Mutations in a minibinder against tRNA (adenine(22)-N(1))-methyltransferase

The target was tRNA (adenine(22)-N(1))-methyltransferase from Eubacteriales, or possibly one domain of it.

Target sequence: MGLELKGRLKLISDKVPQCGTVADIGTDHAYIPVYLVQQERCRRAVASDVRPGPVRVADRNISKYRLSHRIETRLGSGLETLEESEADAIIIAGMGGTLLAGLLEAGAEKIGGRAVLVLQPMNDLDIVRKWLYDHKFDIYDEELAAEGNKIYCVMAAGYTGQNKNYEDFQLHVGECLIKKRDPLLVPYCEMKIRQLERVLAQLARMEDNERLRDFHERLKGEYTRLVGLLKP

Starting minibinder sequence: LEELLKMIKQAKDAKDFEFMIIYLVRHIGYSNYEIEQIEKEIKEKKKDPDSEKEIKKLEKKKKQLKEEVEFYKEILNQFMQLYKREFG

Co-folded model of the target and the binder:
Amino acid sequence: MGLELKGRLKLISDKVPQCGTVADIGTDHAYIPVYLVQQERCRRAVASDVRPGPVRVADRNISKYRLSHRIETRLGSGLETLEESEADAIIIAGMGGTLLAGLLEAGAEKIGGRAVLVLQPMNDLDIVRKWLYDHKFDIYDEELAAEGNKIYCVMAAGYTGQNKNYEDFQLHVGECLIKKRDPLLVPYCEMKIRQLERVLAQLARMEDNERLRDFHERLKGEYTRLVGLLKP
Amino acid sequence: LEELLKMIKQAKDAKDFEFMIIYLVRHIGYSNYEIEQIEKEIKEKKKDPDSEKEIKKLEKKKKQLKEEVEFYKEILNQFMQLYKREFG
């Protein structure tokens, strides 16, 4: 009986192209690698985590589905477990955007020029988009997903060989989401506005931060303007 | 938390400190928003007497988030004071 995926994990898996080797960094039970190999979407996969516990859990799950000959587990931090250009698609999901960007930075040379990055940062999406655009990647697809009361973003990026120019707001909301008018874009922007209200409330209790307040007020204004344009 | 501690250890100049201050401020905002969502969810689940176990789990998560917020606020205050003294 094959593994079925739903919600966030299914959306992530849907962004992975047909390829030879997939790497799942910070794996969650190896669910995505198992699913992709069973669907013949990839020939083999690597599932890794810096912690021994998750690696052991992934190993057990891989064995349960009898895929140990196609899916390898590795213990190590981020992309350090990979050889240069080993993976055709690299999944990094379920972690904060600042950590995710740090993993990309630390292992940038491991990413082959033809590799696809499938990324699901939990927050700080602007930091991830900035890293990609400043390191000669472009984001060719994005999609929002709801899970409970949270809205997540999945990004697919590829190497282009050229840095991308961007305005600051483009880092926060994503061009792909706007172009496709993602059905969760308005709820997502409203969530970001609420979070910014909390940031501004914290800044109001502090001194000597006029530049920070002005920046976040402008950012909130940009989201508010976008919501106004998107609602009928 | 571990990302924050790593960044603190590596911070060296004004740009690093400014990034840390921005990071702390936005994450306090993220956490306070999440606390609000948890409070709303608890209120709704209290209408169902069979939800006690779920409510207890949510209360534990809320407590954890509140503790993280207070920790981030303490570090933020220290970083603001250091930034002003060293680079102001």

Every structure, gain, loss and neutral result described here was computed rather than measured.

1. The mutation p.Tyr30Phe, in the binder's second helix, ranked lower than the starting design, which remained the baseline. Tyr30 had rested against the target's Asn123 and Gln195 and made a hydrogen bond to its Asp124. Without the hydroxyl, the ring kept Gln195 and picked up target Val199, but let go of Asn123 and Asp124. The missing hydrogen bond may have contributed, although the site could simply have suited a more polar ring in this design.

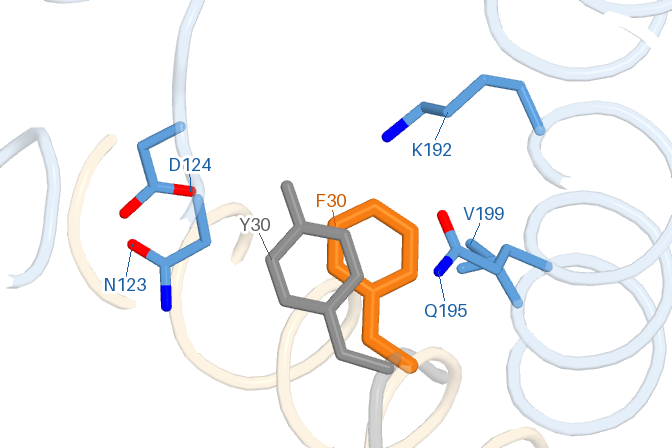
Binder mutation p.Tyr30Phe, with the old side chain in gray, the new one in orange and target residues, including Asn123, Asp124, Gln195 and Val199, in blue. Only one of the repeated predictions is pictured each time, with dashes for its possible hydrogen bonds; some don't hold up in repeat predictions, and the text doesn't count them.

2. Four mutations in helix 2, p.Phe19Asn, p.Tyr23Ser, p.Val25Tyr and p.Tyr33Gln, together came out far behind in the prediction. In the baseline, Phe19 had covered target Thr98 and Ile127, Tyr23 had also leaned on Thr98, Val25 had sat against target Val199 and Leu203, and Tyr33 had lain along target Met191, Arg194 and Gln195. The variant could not be placed reliably on the target. Exchanging three aromatic rings for smaller polar groups while enlarging a compact valine plausibly spoiled the fit, but no single mutation could be blamed.

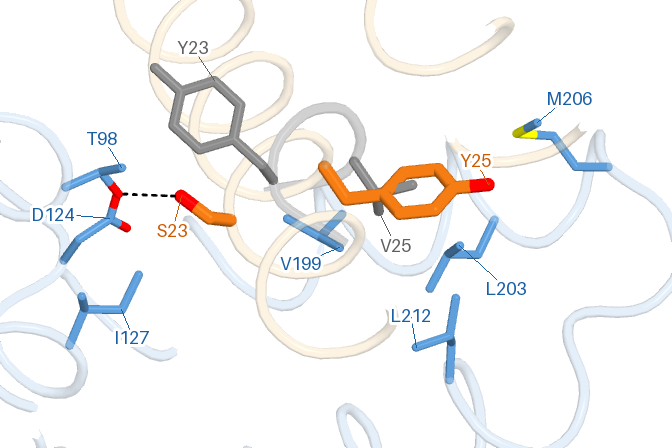
Binder mutations p.Val25Tyr and p.Tyr23Ser, shown with target Thr98, Asp124, Ile127, Val199 and Leu203.

3. On its own, p.Tyr23Lys was predicted to be deleterious. The lysine preserved the tyrosine's packing against target Thr98, added a hydrogen bond to it and formed a salt bridge with target Asp124, while binder Val25 gained contact with target Met206. However, the binder's His27 and Tyr30 both lost their hydrogen bonds to Asp124, and Tyr30 came away from target Asn123. In this background the new charge seemed to displace the aspartate's existing partners, which may have cost more than the salt bridge returned.

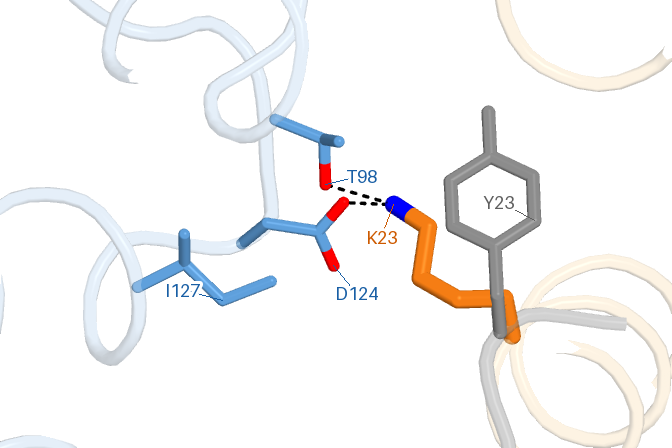
Binder mutation p.Tyr23Lys beside target Thr98, Asp124 and Ile127.

4. The combination of p.Met7Leu in helix 1 with p.Phe19Tyr, p.Arg26Glu and p.Gly29Asn in helix 2 was predicted to destabilize the complex severely. Arg26 had formed salt bridges with target Asp124 and Asp126, so a glutamate there would have faced like charges. Gly29 had just grazed target Gln195, Arg198 and Val199, perhaps with little room for a side chain. Met7 had only brushed target Thr98, while Phe19 had packed against that residue and Ile127. Charge reversal was a likely culprit, but the mutations were not separated and the variant gave no trustworthy binding mode to inspect.

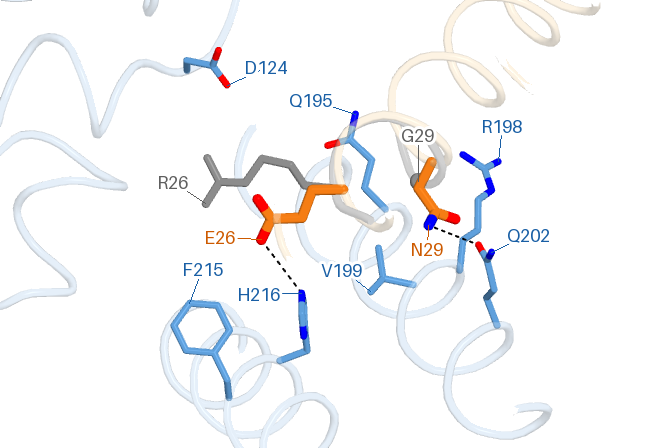
Binder mutations p.Arg26Glu and p.Gly29Asn, with target residues including Asp124, Gln195, Arg198, Val199 and His216.

5. With p.Arg26Tyr alone, the design ranked far lower than the baseline. A neutral ring could not reproduce the arginine's salt bridges to target Asp124 and Asp126, and the binder's position became too uncertain to assign new contacts. Either the loss of charge pairing or the bulk of a rigid ring in place of a flexible polar chain could have been responsible.

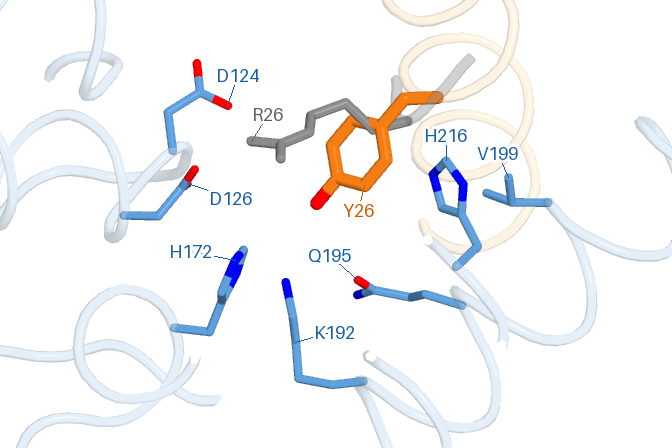
Binder mutation p.Arg26Tyr, shown with target Asp124, Asp126, His172 and His216.

6. In helix 1, p.Glu3Lys came out behind in the prediction. Both side chains lay against target Leu99, and the only other change was a new contact between binder Lys73 and target Gln202. The contacts did not explain why reversing this charge was unfavorable.

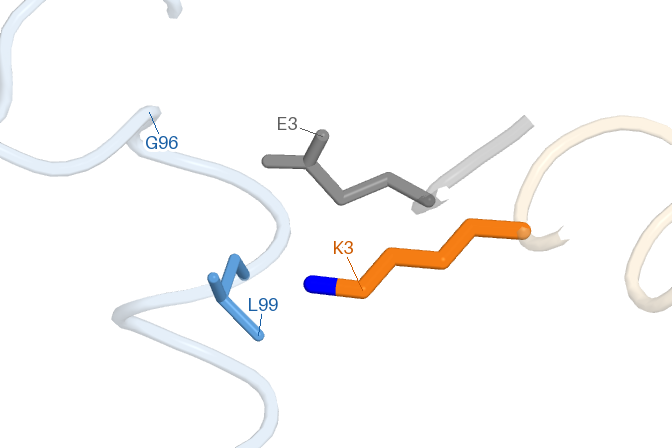
Binder mutation p.Glu3Lys near target Gly96 and Leu99.

7. The mutation p.Tyr23Ala was predicted to be strongly deleterious. It removed the ring that had leaned on target Thr98, and no dependable arrangement of the complex emerged. Since lysine had done less harm here in step 3, position 23 appeared to need a side chain long enough to reach the target, though not necessarily an aromatic one.

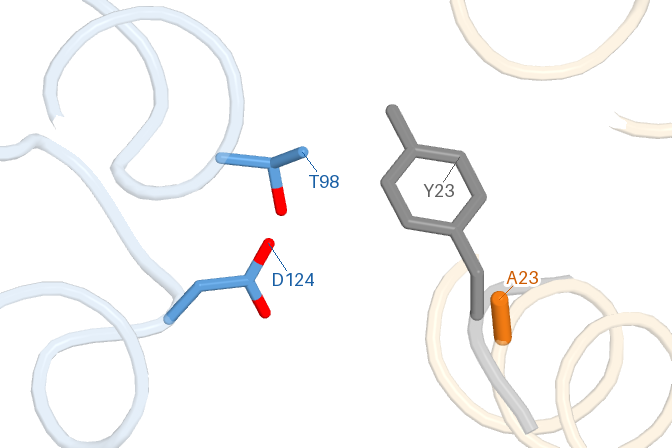
Binder mutation p.Tyr23Ala with target Thr98 and Asp124.

8. In helix 2, p.Ile22Arg ranked higher, and this design became the baseline. Isoleucine had reached only target Leu212, whereas arginine extended along the same target helix to Phe215 and His216 as well. It formed no salt bridge, so the benefit probably came from reach, with a long aliphatic stem and flat guanidinium group suited to lying against aromatic rings. Elsewhere, binder Met7, Phe19 and Ile21 gained contacts with target Ile127, Lys130 and Leu212, respectively. In exchange, binder Val25 lost target Val199, and binder Tyr30 lost both its contact with target Asn123 and its hydrogen bond to Asp124.

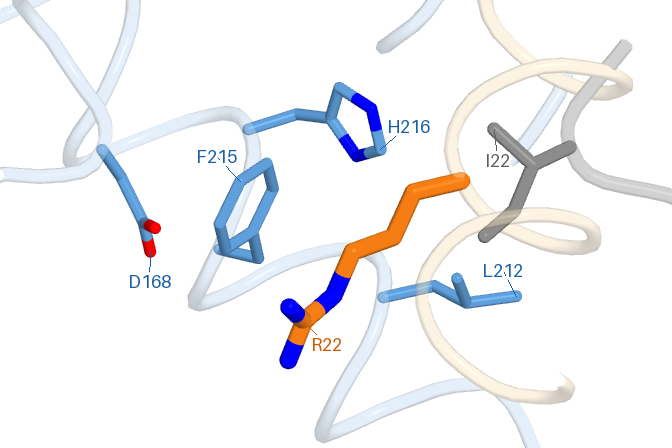
Binder mutation p.Ile22Arg, shown with target Asp168, Leu212, Phe215 and His216.

9. Repeated on the baseline carrying Arg22, p.Tyr30Phe was predicted to destabilize the complex. Tyr30 now lay against target Gln195, Leu196 and Val199, and phenylalanine kept all of these and added target Lys192. The contacts offered no clear reason for the decline. Because there was no hydrogen bond to target Asp124 left to lose, that bond could not be the whole explanation for the preference for tyrosine here and in step 1.

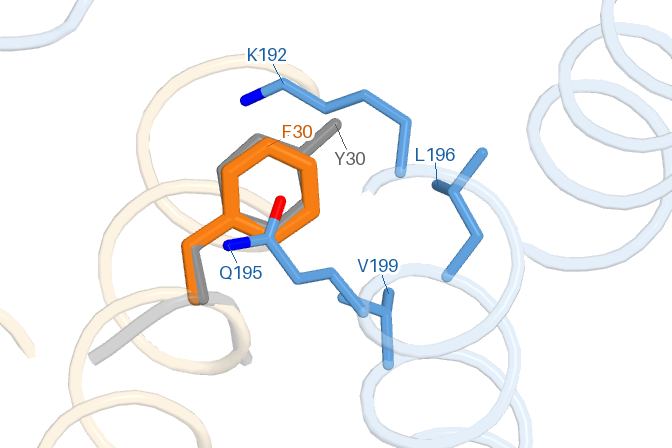
Binder mutation p.Tyr30Phe among target Lys192, Gln195, Leu196 and Val199.

10. The design with p.Glu18Thr, in helix 2, came out far behind in the prediction. Glu18 had formed a salt bridge with target Arg211, whereas the short, uncharged threonine made no lasting contact. Binder Arg26 also lost its contact with target His172, and binder Tyr30 its contact with target Leu196. The ion pair may therefore have helped to position the whole helix, and threonine's modest helix propensity could have added to the cost.

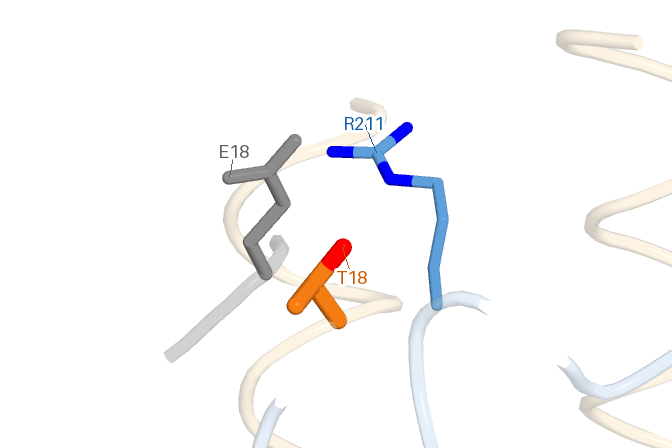
Binder mutation p.Glu18Thr opposite target Arg211.

11. Introduced together, p.Glu3Asn, p.Tyr23Gln, p.Val25Arg and p.Tyr33Trp ranked far lower. In the baseline, Glu3 had touched target Leu99, while Tyr23 had hydrogen-bonded to target Thr98 and Asp124 and packed against Asp124 and Ile127. Val25 had met target Leu203 and His216, and Tyr33 had lain across target Arg194, Gln195 and Arg198, with a hydrogen bond to Arg194. The variant had no reliable placement. A long charged chain at the valine's largely nonpolar site and a larger ring without Tyr33's hydroxyl were both plausible liabilities, but their effects could not be separated from those of the other mutations.

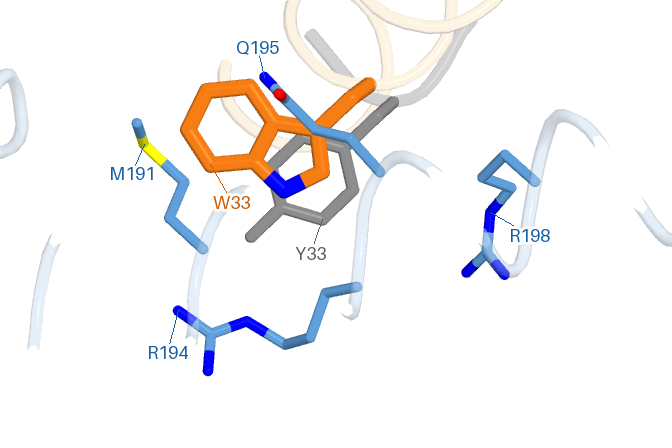
Binder mutation p.Tyr33Trp, with the variant laid onto the earlier design's pose, beside target Met191, Arg194, Gln195 and Arg198.

12. The single mutation p.Val25Ile was predicted to be highly deleterious. Valine had contacted target Leu203 and His216; isoleucine kept Leu203 but exchanged His216 for target Val199. So modest a change in contacts hardly accounted for so large an effect. One reading was that the site had no room for even one more carbon, which agreed with the poor showing of the combinations that put tyrosine or arginine here.

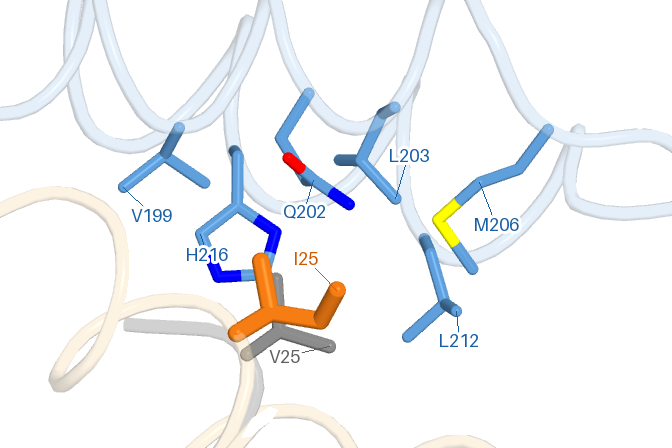
Binder mutation p.Val25Ile, with target residues including Val199, Gln202, Leu203 and His216.

13. In helix 3, p.Met80Phe ranked lower than the baseline. Methionine had rested on target Met206, and the ring spread further along that target loop to Glu207 and Asn209. Binder Val25 regained target Val199, and target Asp124 recovered its salt bridge with binder Arg26 and its hydrogen bond with binder Tyr30, while losing its bond to binder Tyr23. Binder Met7 and Phe19 also came away from target Ile127 and Lys130, respectively. The bulkier side chain may have shifted the binder's seating, buying local contacts at the expense of distant ones.

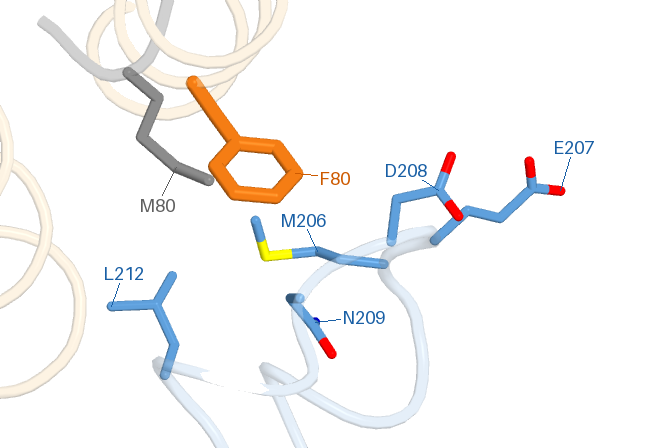
Binder mutation p.Met80Phe, shown with target Met206, Glu207, Asp208, Asn209 and Leu212.

14. At the same position, p.Met80Gln was predicted to destabilize the complex markedly. Glutamine only skimmed target Met206 and Leu212, and the contacts of binder Arg26 with target His172 and of binder Tyr33 with target Arg198 disappeared. Glutamine is about as long as methionine, so its polar amide was the likely problem. Taken with step 13, this suggested that Met206 was best matched by a flexible, nonpolar partner.

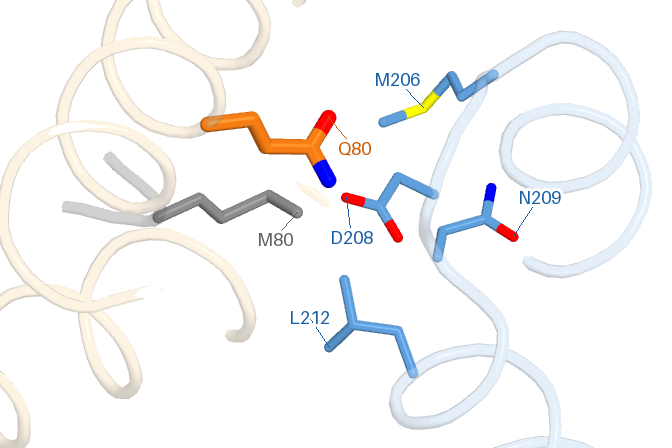
Binder mutation p.Met80Gln near target Met206, Asp208, Asn209 and Leu212.

15. The helix 2 mutations p.Ile21Met, p.Tyr23Lys, p.Arg26Gln and p.Tyr30Phe together came out ahead in the prediction, and all four joined Arg22 in the baseline. Met21 kept the isoleucine's contact with target Leu212. Lys23 gave up the tyrosine's hydrogen bonds to target Thr98 and Asp124, but formed salt bridges with Asp124 and Asp126 and still lay against Ile127. Gln26 relinquished the arginine's salt bridge to target Asp126 and its contact with His172, while retaining the packing and hydrogen bond to His216. Phe30 held target Gln195 and Val199 but not Leu196. Elsewhere, binder Val25 gained target Val199 and Gln202, binder Met7 and Phe19 lost target Ile127 and Lys130, respectively, and binder Lys73 came near the like charge of target Arg205. Both p.Tyr23Lys and p.Tyr30Phe had ranked lower singly, so context evidently mattered. Possibly the removal of Arg26 left the target's aspartate pair free for Lys23, but no variant isolated that effect.

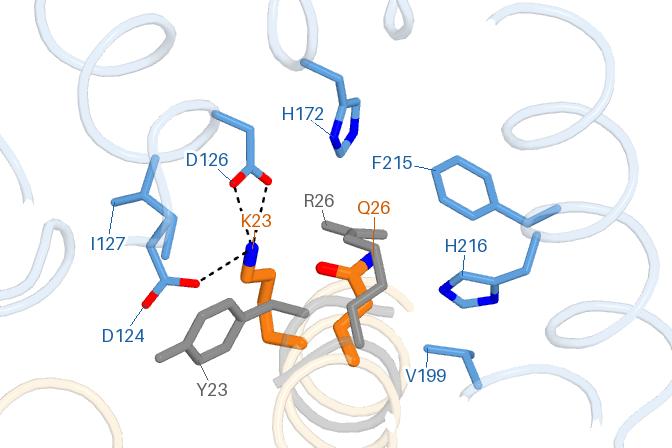
Binder mutations p.Arg26Gln and p.Tyr23Lys, with target residues including Asp124, Asp126, Ile127, His172 and His216.

16. In helix 3, p.Lys61Glu was predicted to be essentially neutral, and the baseline kept its lysine. Neither side chain made a persistent contact with the target, which probably explained why reversing the charge mattered so little.

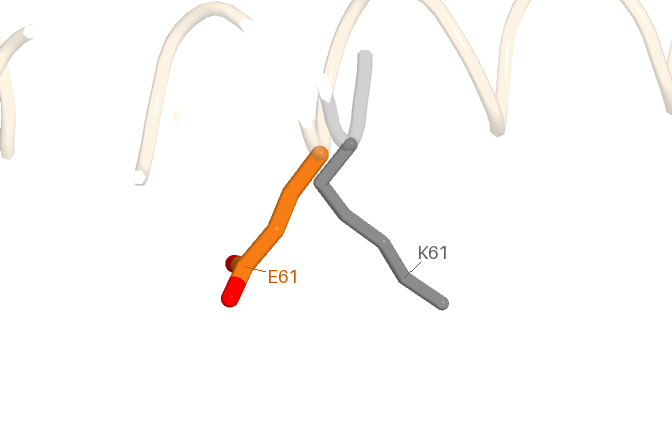
Binder mutation p.Lys61Glu, with no target residue close enough to be drawn.

The best design overall was the one from step 15, carrying p.Ile21Met, p.Ile22Arg, p.Tyr23Lys, p.Arg26Gln and p.Tyr30Phe. It ranked far higher than the starting design, and its interface was predicted with confidence.

Final minibinder sequence: LEELLKMIKQAKDAKDFEFMMRKLVQHIGFSNYEIEQIEKEIKEKKKDPDSEKEIKKLEKKKKQLKEEVEFYKEILNQFMQLYKREFG

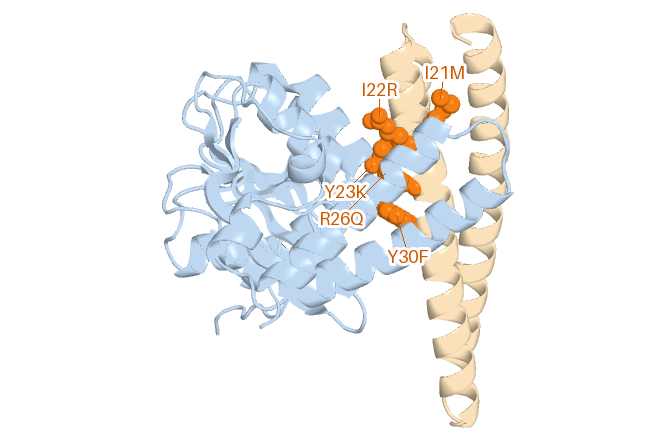
The whole final complex, with the target in pale blue, the binder in pale orange and the side chains that differ from the start as orange spheres.

The predictions favored a binder whose second helix carried most of the interface. Against the target's helical surface, they preferred a long arginine at binder position 22, spanning target Leu212, Phe215 and His216, and a compact valine at 25, against target Val199, Gln202 and Leu203. Binder Tyr33 extended this packing to target Met191, Arg194, Gln195 and Arg198, and binder Phe19 covered target Ile127, though neither was tested alone. From helix 3, a flexible, nonpolar Met80 was the preferred partner for target Met206.

Among the polar contacts, the predictions favored an acid at binder position 18 facing target Arg211, and the untested Glu36 made a similar pair with target Arg198. Every baseline also offered a positive side chain to the acidic patch of target Asp124 and Asp126. This came first from binder Arg26 and later from Lys23, accompanied by a Gln26 that hydrogen-bonded to target His216. Met21, Lys23, Gln26 and Phe30 were supported only as a set, and as single mutations both Lys23 and Phe30 ranked below tyrosine. The binder changes that the predictions argued against were shortening position 23, enlarging 25, placing a ring or probably an acid at 26, removing the acid at 18, reversing the charge at 3, and making 80 polar or aromatic.